# A nanobody against a strand and helix of secondary thiamine-phosphate synthase enzyme

The surface covered by this nanobody lay on a bacterial secondary thiamine-phosphate synthase enzyme, where a β-strand runs beside a helix. It offered exposed backbone, hydrophobic side chains and charges of both signs. All structures and binding outcomes here were predicted by computation, and none was measured.

Target sequence: MNVFDAVMRTSTITLKVRSQTSPEFIDITDKIEECIESSGVLNGIVVVFSRHTTAAIVIQENEPLLLDDFTNLLNNIASSDANYGHNDFDVRTVHMHENECPNGHSHCQHLTLGSSESIPVIDGKMPLGKWQRVFMVELDGEKAQQVGYREVVVQLLGQA

Starting nanobody: EVQLVESGGGVVQPGGSLRLSCAASGFPFRIFDMYWYRQAAGIERELIASINSRGSTYYVDSVKGRFTISRDNSENTMYLQMNSLRAEDTGLYYCASALVVDFDVRNPPPDYWGQGTLVTVSS

Computed backbone of the complex, before any changes:
Amino acid sequence: MNVFDAVMRTSTITLKVRSQTSPEFIDITDKIEECIESSGVLNGIVVVFSRHTTAAIVIQENEPLLLDDFTNLLNNIASSDANYGHNDFDVRTVHMHENECPNGHSHCQHLTLGSSESIPVIDGKMPLGKWQRVFMVELDGEKAQQVGYREVVVQLLGQA
Amino acid sequence: EVQLVESGGGVVQPGGSLRLSCAASGFPFRIFDMYWYRQAAGIERELIASINSRGSTYYVDSVKGRFTISRDNSENTMYLQMNSLRAEDTGLYYCASALVVDFDVRNPPPDYWGQGTLVTVSS
């Protein structure tokens, strides 16, 4: 098969990711690897995409003290104790829901992290460095306390 | 496209047994978690048993010891062996699936659902 006639395939799987607290860094690397393996894609790209504005996707080292440092950084950037217009339920009218909780900090933290990562797939694997792990980051404490889950889309595009 | 097709339902006397099957296609069955739900008349659909991709199982108290969930990854099929059936077990039994990180059978709701198979336990 030459490159001009290559058959491309796609595979799309949604992960349901349960969280307990916030910020919580949930290592989803192994599940992404299972999705890649089951897809049969050998060379291409995997997109890891959070469907939530208060749950982010990042690549970082899974070291417990470093994760504590990340928590401190997020609190410094957008503290849960700060004043946010999004939390002003007397003024806000757009997208109001019955059980609204103050989560302005969660949205602001998410803005600095982002919703997705795109990772090459080479010979059926992500070429992650020794310390690289893919995390979903839970940022909304009320969601976590309600035993909520988050949806993370894992989509592959590539050649088998 | 994803398909979950239940079979094995029927009418049985109290104390009897039935074996339900769920044939799956359109997704990588081996890595997905599988569930049986039950819906009795006038009641919301309830989880009764689950089995993750590694074979670990969960049962609600009302069926524990009487029902056995299992899976055959080579056949893309999940089973529910139901023994010592009671009138309260009457209902529509659904096969369901999801891919879950940090598996917890009480959450979240599954993504894929079958059409259901009816089990009637009557004397």
């Amino acid at each position: 098969m030459n490159v001009f006639d290559a058959v491309m395939r796609t595979s799309t799987i949604t992960l349901k990711v349960r969280s307990q607290t916030s910020p919580e860094f949930i290592d989803i690397t192994d599940k992404i690897e299972e999705c890649i393996e089951s897809s049969g894609v050998l060379n291409g790209i995997v997109v890891v995409f959070s469907r939530h504005t208060t749950a982010a996707i990042v690549i970082q080292e899974n070291e417990p003290l470093l994760l504590d440092d990340f928590t401190n950084l997020l609190n410094n950037i957008a503290s849960s104790d700060a004043n946010y217009g999004h939390n002003d339920f007397d003024v806000r009218t757009v997208h109001m829901h019955e059980n609204e909780c103050p989560n302005g900090h969660s949205h602001c933290q998410h803005l600095t992290l982002g919703s997705s990562e795109s990772i090459p797939v080479i010979d059926g694997k992500m070429p992650l460095g020794k310390w690289q792990r893919v995390f979903m980051v839970e940022l909304d404490g009320e969601k976590a306390q309600q035993v909520g889950y988050r949806e993370v889309v894992v989509q592959l595009l590539g050649q088998a | 496209e994803v398909q979950l097709v239940e079979s094995g339902g029927g009418v049985v006397q109290p104390g009897g047994s039935l074996r339900l099957s769920c044939a799956a296609s359109g997704f990588p069955f081996r890595i997905f978690d599988m569930y049986w739900y039950r819906q009795a008349a006038g009641i919301e659909r309830e989880l009764i048993a689950s089995i993750n991709s590694r074979g670990s199982t969960y049962y609600v108290d009302s069926v524990k010891g009487r029902f056995t969930i299992s899976r055959d990854n080579s056949e893309n099929t999940m089973y529910l062996q139901m023994n010592s059936l009671r009138a309260e077990d009457t209902g529509l039994y659904y096969c369901a699936s999801a891919l879950v990180v940090d598996f917890d059978v009480r959450n979240p709701p599954p993504d894929y659902w079958g059409q259901g198979t009816l089990v009637t336990v009557s004397s």

Numbering runs sequentially along each chain and follows no antibody scheme. At the start, the binder's CDR3 lay along the target strand, with Leu99 and Val101 making backbone hydrogen bonds to target Lys16. CDR1 reached target Ile13 and the helix residues Glu34 and Ser38. Each design was made from, and compared with, the incumbent, meaning the best design so far.

## The surroundings of target Lys16

P109K yielded a binder predicted to grip the target about as firmly as the incumbent. Like the proline, binder Lys109 packed against target Tyr149 and hydrogen-bonded through its backbone to Lys16, so neither contact seemed to need the ring. Elsewhere, contacts with target Arg18 were gained and some with Ile13 lost. The swap was not kept.

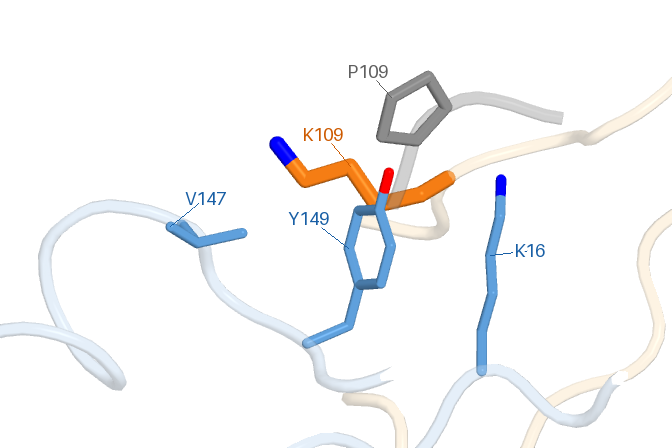
P109K beside target Lys16, Val147 and Tyr149, with the old side chain gray, the new one orange and target residues blue. Each close-up shows one of several predicted models, with close polar atoms joined by dashes; only those that persist from model to model count as bonds in the text.

Put simply, P108D made the binder stick less tightly in the prediction. Binder Pro108 had rested against target Lys16 and Tyr149, whereas the variant could not be placed reliably. Aspartate may have been a poor substitute for a rigid, nonpolar ring. The starting design remained the incumbent.

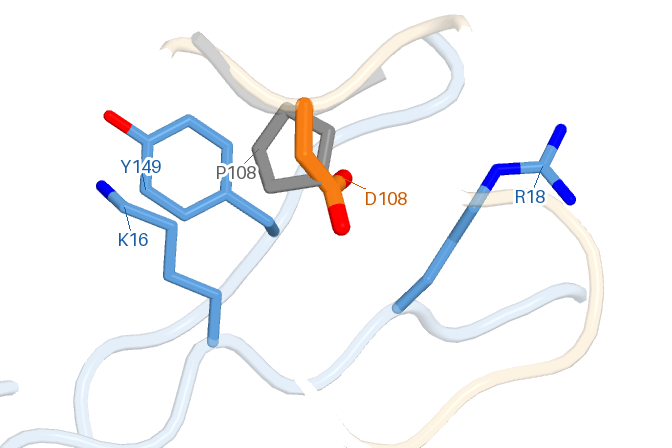
P108D laid onto the earlier design's pose, with target Lys16, Arg18 and Tyr149.

Carrying F32V and D111T, the binder was predicted to bind far worse than the incumbent. Binder Phe32 had touched target Ile13, and binder Asp111 had formed a salt bridge with target Lys16, despite sitting near the like-charged Glu151. No dependable pose emerged, and the loss could not be assigned to either swap alone. Both were dropped.

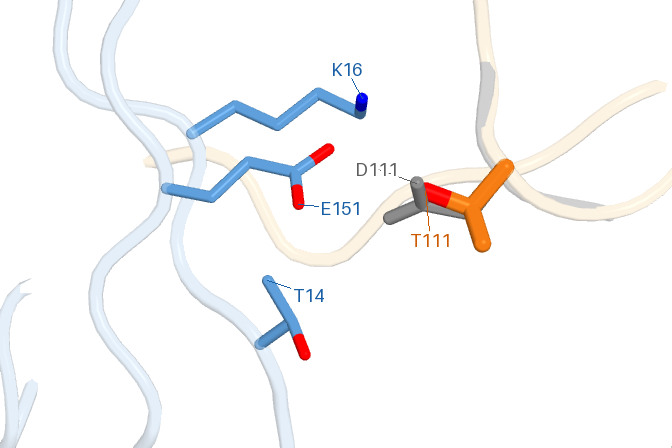
D111T laid onto the earlier design's pose, with target Thr14, Lys16 and Glu151.

Here is what V100E did: it lowered predicted affinity. Binder Val100 had leaned on target Lys16. A glutamate might seem a natural partner for lysine, but the modelled complex was too uncertain to show such a pairing or explain the loss. Valine stayed.

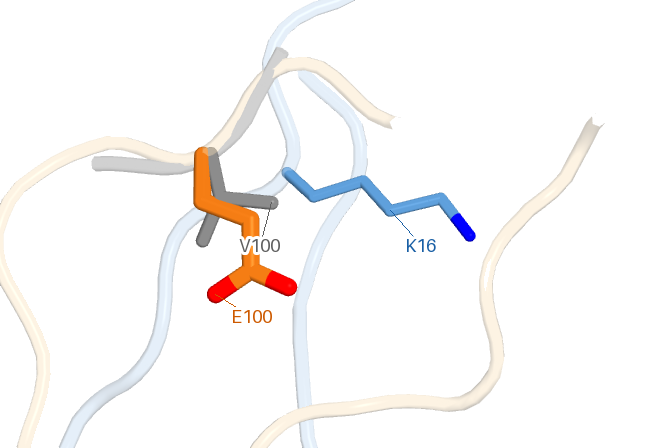
V100E beside target Lys16.

## Along the strand toward target Arg18

The D102N swap greatly boosted predicted affinity. Binder Asp102 had only grazed target Arg18 and Ile26, whereas Asn102 packed against Arg18 and hydrogen-bonded to its backbone. Asparagine is about the size of aspartate but is neutral and can donate a hydrogen bond, which probably suited this spot.

Nearby, binder Val101 gained a backbone hydrogen bond with target Arg18, and binder Phe103 settled onto target Lys16 and Val17. Although binder Pro28, Phe32 and Ala98 each lost a contact, this design became the incumbent.

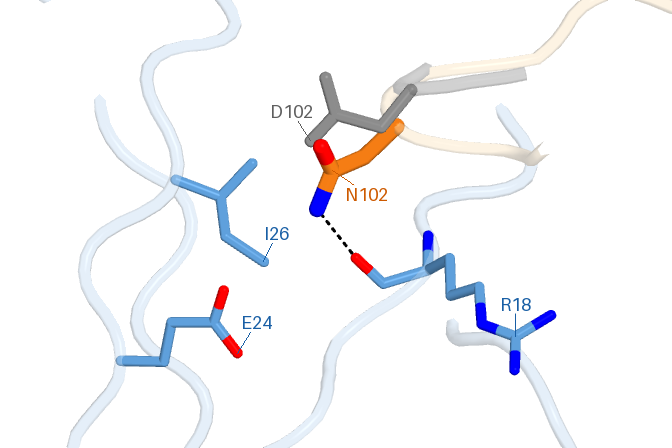
D102N with target Arg18, Glu24 and Ile26.

With V101T, the computed binding was far weaker than the incumbent's. Binder Val101 had packed against target Val17, Ile28 and Lys31 while pairing with the backbone of Lys16 and Arg18. Threonine touched target Leu15 and Val17 and kept only the Lys16 bond, and binder Phe103 lost three of its packing partners. Threonine has nearly valine's shape, so the likely cause was a hydroxyl placed in a hydrophobic setting. The swap was discarded.

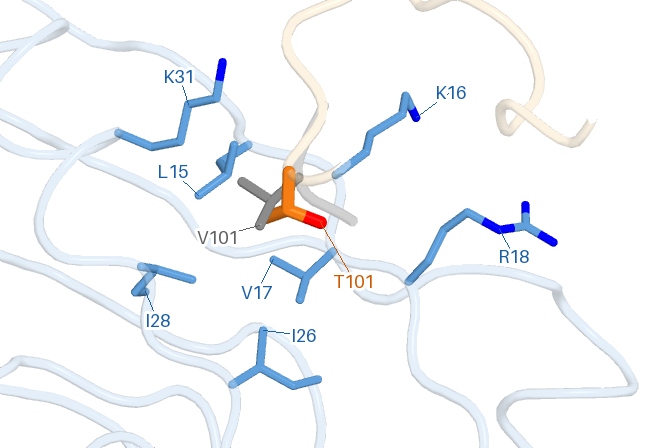
V101T among target Leu15, Lys16, Val17, Arg18, Ile28 and Lys31.

## Between strand and helix

L99Q yielded a binder expected to grip less firmly than the incumbent. Binder Leu99 had nestled against target Ile13, Leu15 and Lys31 and shared a backbone hydrogen bond with Lys16. Glutamine merely brushed Lys16, suggesting that this largely nonpolar patch had little to offer an amide. Leucine was retained.

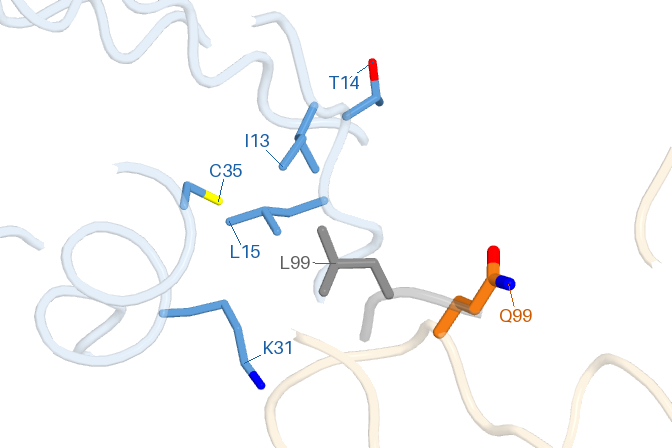
L99Q with target Ile13, Leu15, Lys31 and Cys35.

In short, I31M made the modelled binder stick less tightly. Binder Ile31 had contacted target Glu34, Cys35 and Ser38. Methionine lost Ser38, and binder Val101 came away from target Ile28. The branched, less flexible isoleucine may have fitted the helix more snugly, and it stayed.

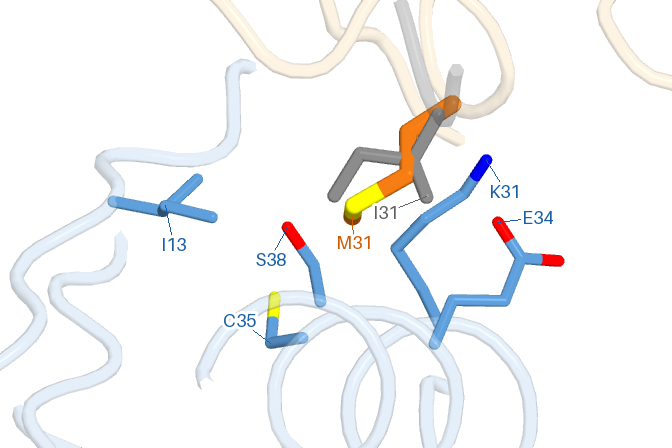
I31M with target Ile13, Glu34, Cys35 and Ser38.

## Either side of target Arg18

Carrying F103L, the binder was predicted to bind far worse than the incumbent. The ring of binder Phe103 had covered target Lys16, Val17, Arg18 and Tyr149, while leucine found no lasting contact. Gains elsewhere, including a salt bridge from binder Asp104 to target Arg18, did not compensate. Hydrophobicity alone was apparently insufficient without the broad aromatic face, and the swap was rejected.

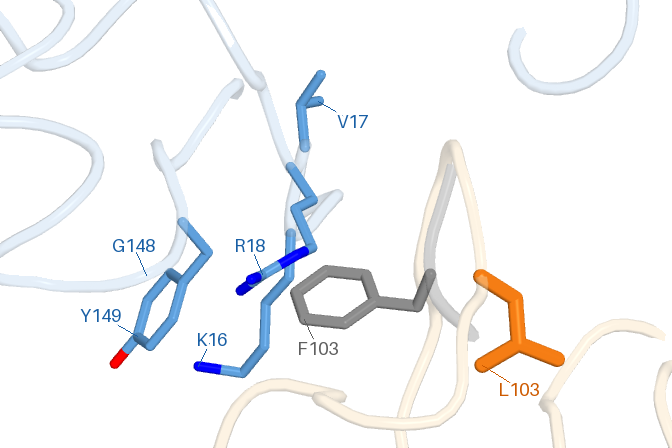
F103L with target Lys16, Val17, Arg18 and Tyr149.

The effect of N102Q was to lower predicted affinity. Binder Gln102 kept the hydrogen bond to the target's Arg18 backbone, added one to Glu24 and packed against Ile26. Binder Pro109 lost its backbone bond to target Lys16, but overall the contacts did not explain the decline. Asparagine remained.

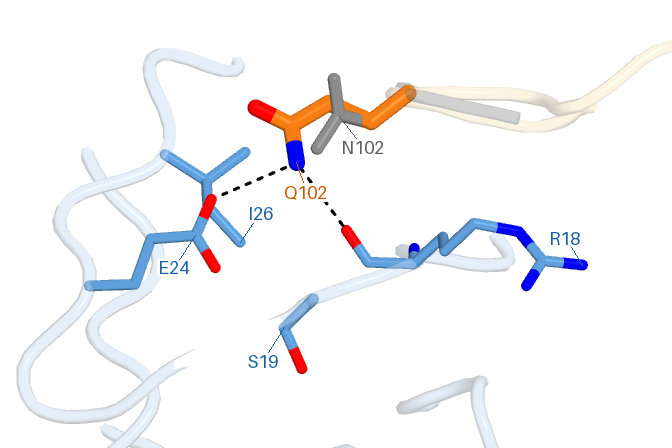
N102Q with target Arg18, Ser19, Glu24 and Ile26.

## CDR1 and the helix

The R30S swap boosted predicted affinity. Binder Arg30 had made a salt bridge with target Glu37, and serine only skimmed target Ser38. However, the binder's Ile31 backbone and its CDR2 residue Ser53 both gained hydrogen bonds to target Lys31, and binder Asn102 reached target Ile26. Exposed salt bridges often contribute little, and removing the long side chain may have let the loops sit better against the helix. The new incumbent carried R30S and D102N.

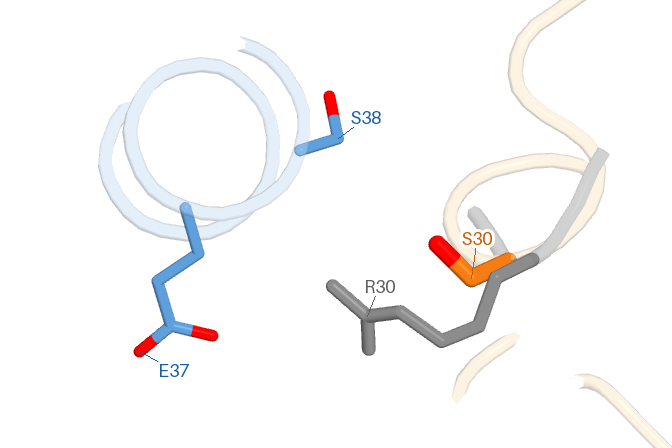
R30S beside target Glu37 and Ser38.

## CDR3 across target Lys16 and Arg18

When V100P was evaluated, the modelled binder bound far more weakly than the incumbent. Binder Val100 had packed against target Lys16, but proline scarcely met Lys16 or Lys31. Hydrogen bonds from binder Ile31 and Ser53 to the target helix also disappeared. Proline restricts the backbone and may have shifted how the loops sat. It was not kept.

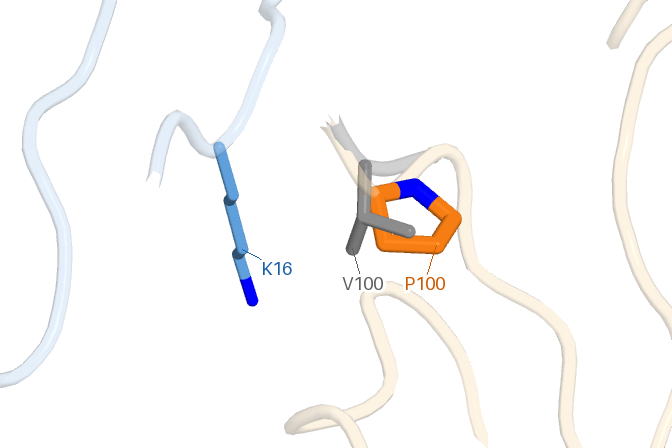
V100P beside target Lys16.

V100P with P110I yielded a binder predicted to grip less firmly than the incumbent. Binder Pro100 again made only glancing contact, and the hydrogen bonds to target Lys31 were again lost. The setback was smaller than with V100P alone, suggesting that P110I helped in this background. The contacts did not show why, since either residue at binder position 110 hardly reached target Lys16. The incumbent stood.

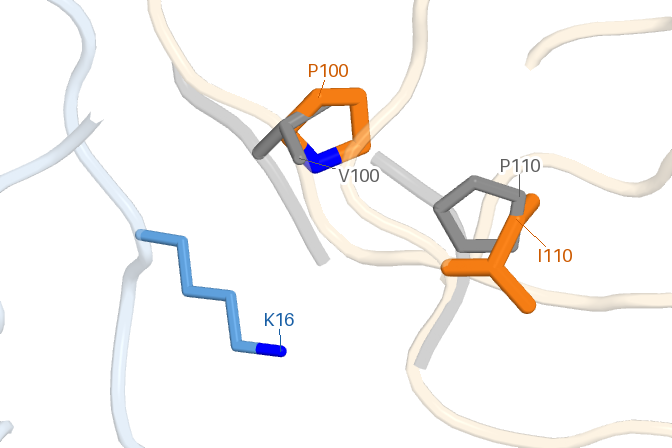
V100P and P110I with target Lys16.

Put simply, N102E made the binder stick far less tightly in the prediction. Binder Glu102 still packed against target Arg18 and Ile26 but lost the hydrogen bond to the Arg18 backbone, and binder Ile31 and Ser53 lost their bonds to the helix. Like the original aspartate, glutamate offered no side-chain donor and brought negative charge near target Glu24, plausible reasons why both trailed asparagine so badly. The swap was dropped.

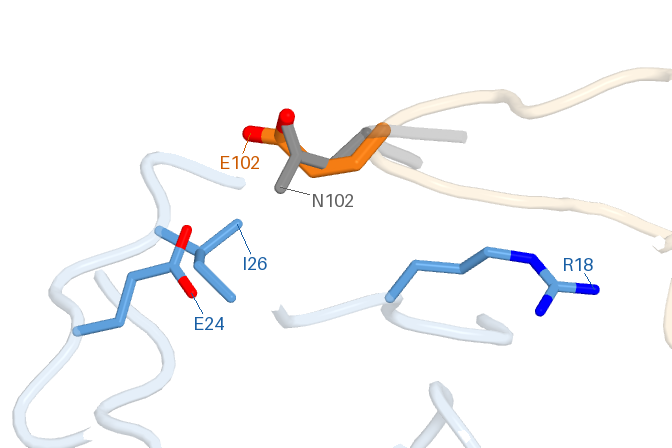
N102E with target Arg18, Glu24 and Ile26.

Carrying N102G, the binder was expected to bind worse than the incumbent. Without a side chain, binder Gly102 lost asparagine's hydrogen bond and packing, making only faint contact with target Arg18 and Gln20. The penalty was smaller than glutamate's, consistent with an added cost for negative charge here. Asparagine again stayed.

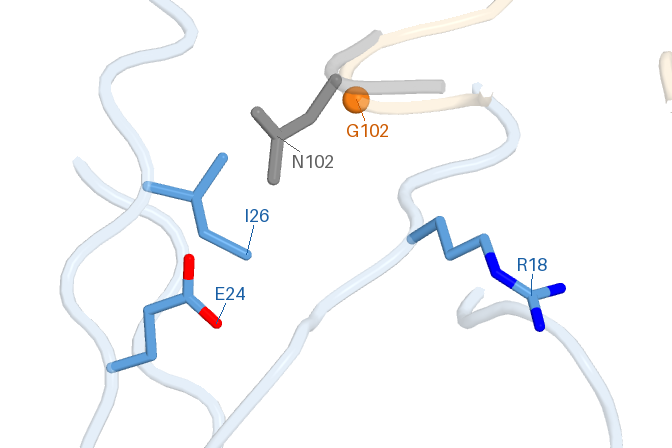
N102G with target Arg18, Glu24 and Ile26.

Here is what V100Q and P110I did together: they raised predicted affinity. Binder Gln100 only brushed target Lys16 and Lys31, where valine had packed against Lys16, and binder Ile110 was as marginal to the interface as the proline before it. These contacts did not explain the gain, which may have come from loop shape. Neither swap was tried alone on this incumbent, so the credit belonged to the pair, and both were kept.

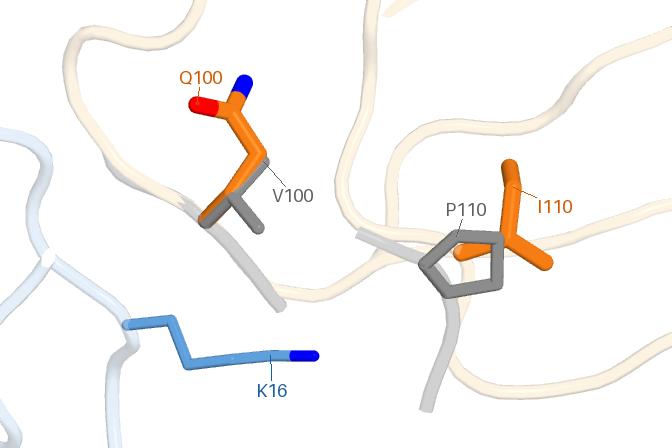
V100Q and P110I with target Lys16.

## The whole interface

The best design overall carried R30S, V100Q, D102N and P110I. It was predicted to bind far better than the start, with a confidently modelled interface.

Final nanobody: EVQLVESGGGVVQPGGSLRLSCAASGFPFSIFDMYWYRQAAGIERELIASINSRGSTYYVDSVKGRFTISRDNSENTMYLQMNSLRAEDTGLYYCASALQVNFDVRNPPIDYWGQGTLVTVSS

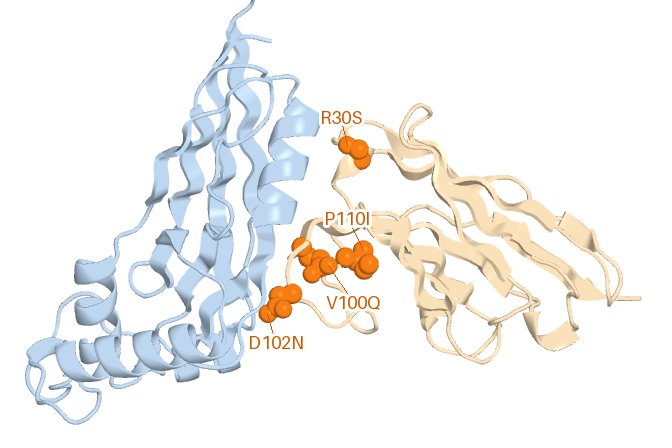
The final complex, with the target pale blue, the binder pale orange and the side chains changed by R30S, V100Q, D102N and P110I as orange spheres.

The predictions favored a CDR3 that paired with the target strand and covered the nonpolar surfaces beside it. On the binder, that meant leucine at 99 against target Ile13 and Leu15, and a nonpolar valine at 101, bonded through its backbone to target Lys16 and Arg18. Binder position 102 did best with a short, neutral amide, and 103 with an aromatic ring.

Around that core, the favored binder had a branched isoleucine at 31, a small serine at 30 and Gln100 together with Ile110. Its Ser53 and Arg54 engaged the target helix, and its Asp111 kept the salt bridge to target Lys16, though none of these three was varied alone. Binder position 109 tolerated lysine.

The predictions argued against polar side chains at binder positions 99 and 101, acidic ones at 100, 102 and 108, proline at 100, and making F32V and D111T together. They also discouraged lengthening or removing the side chain of Asn102, or giving up the ring of Phe103.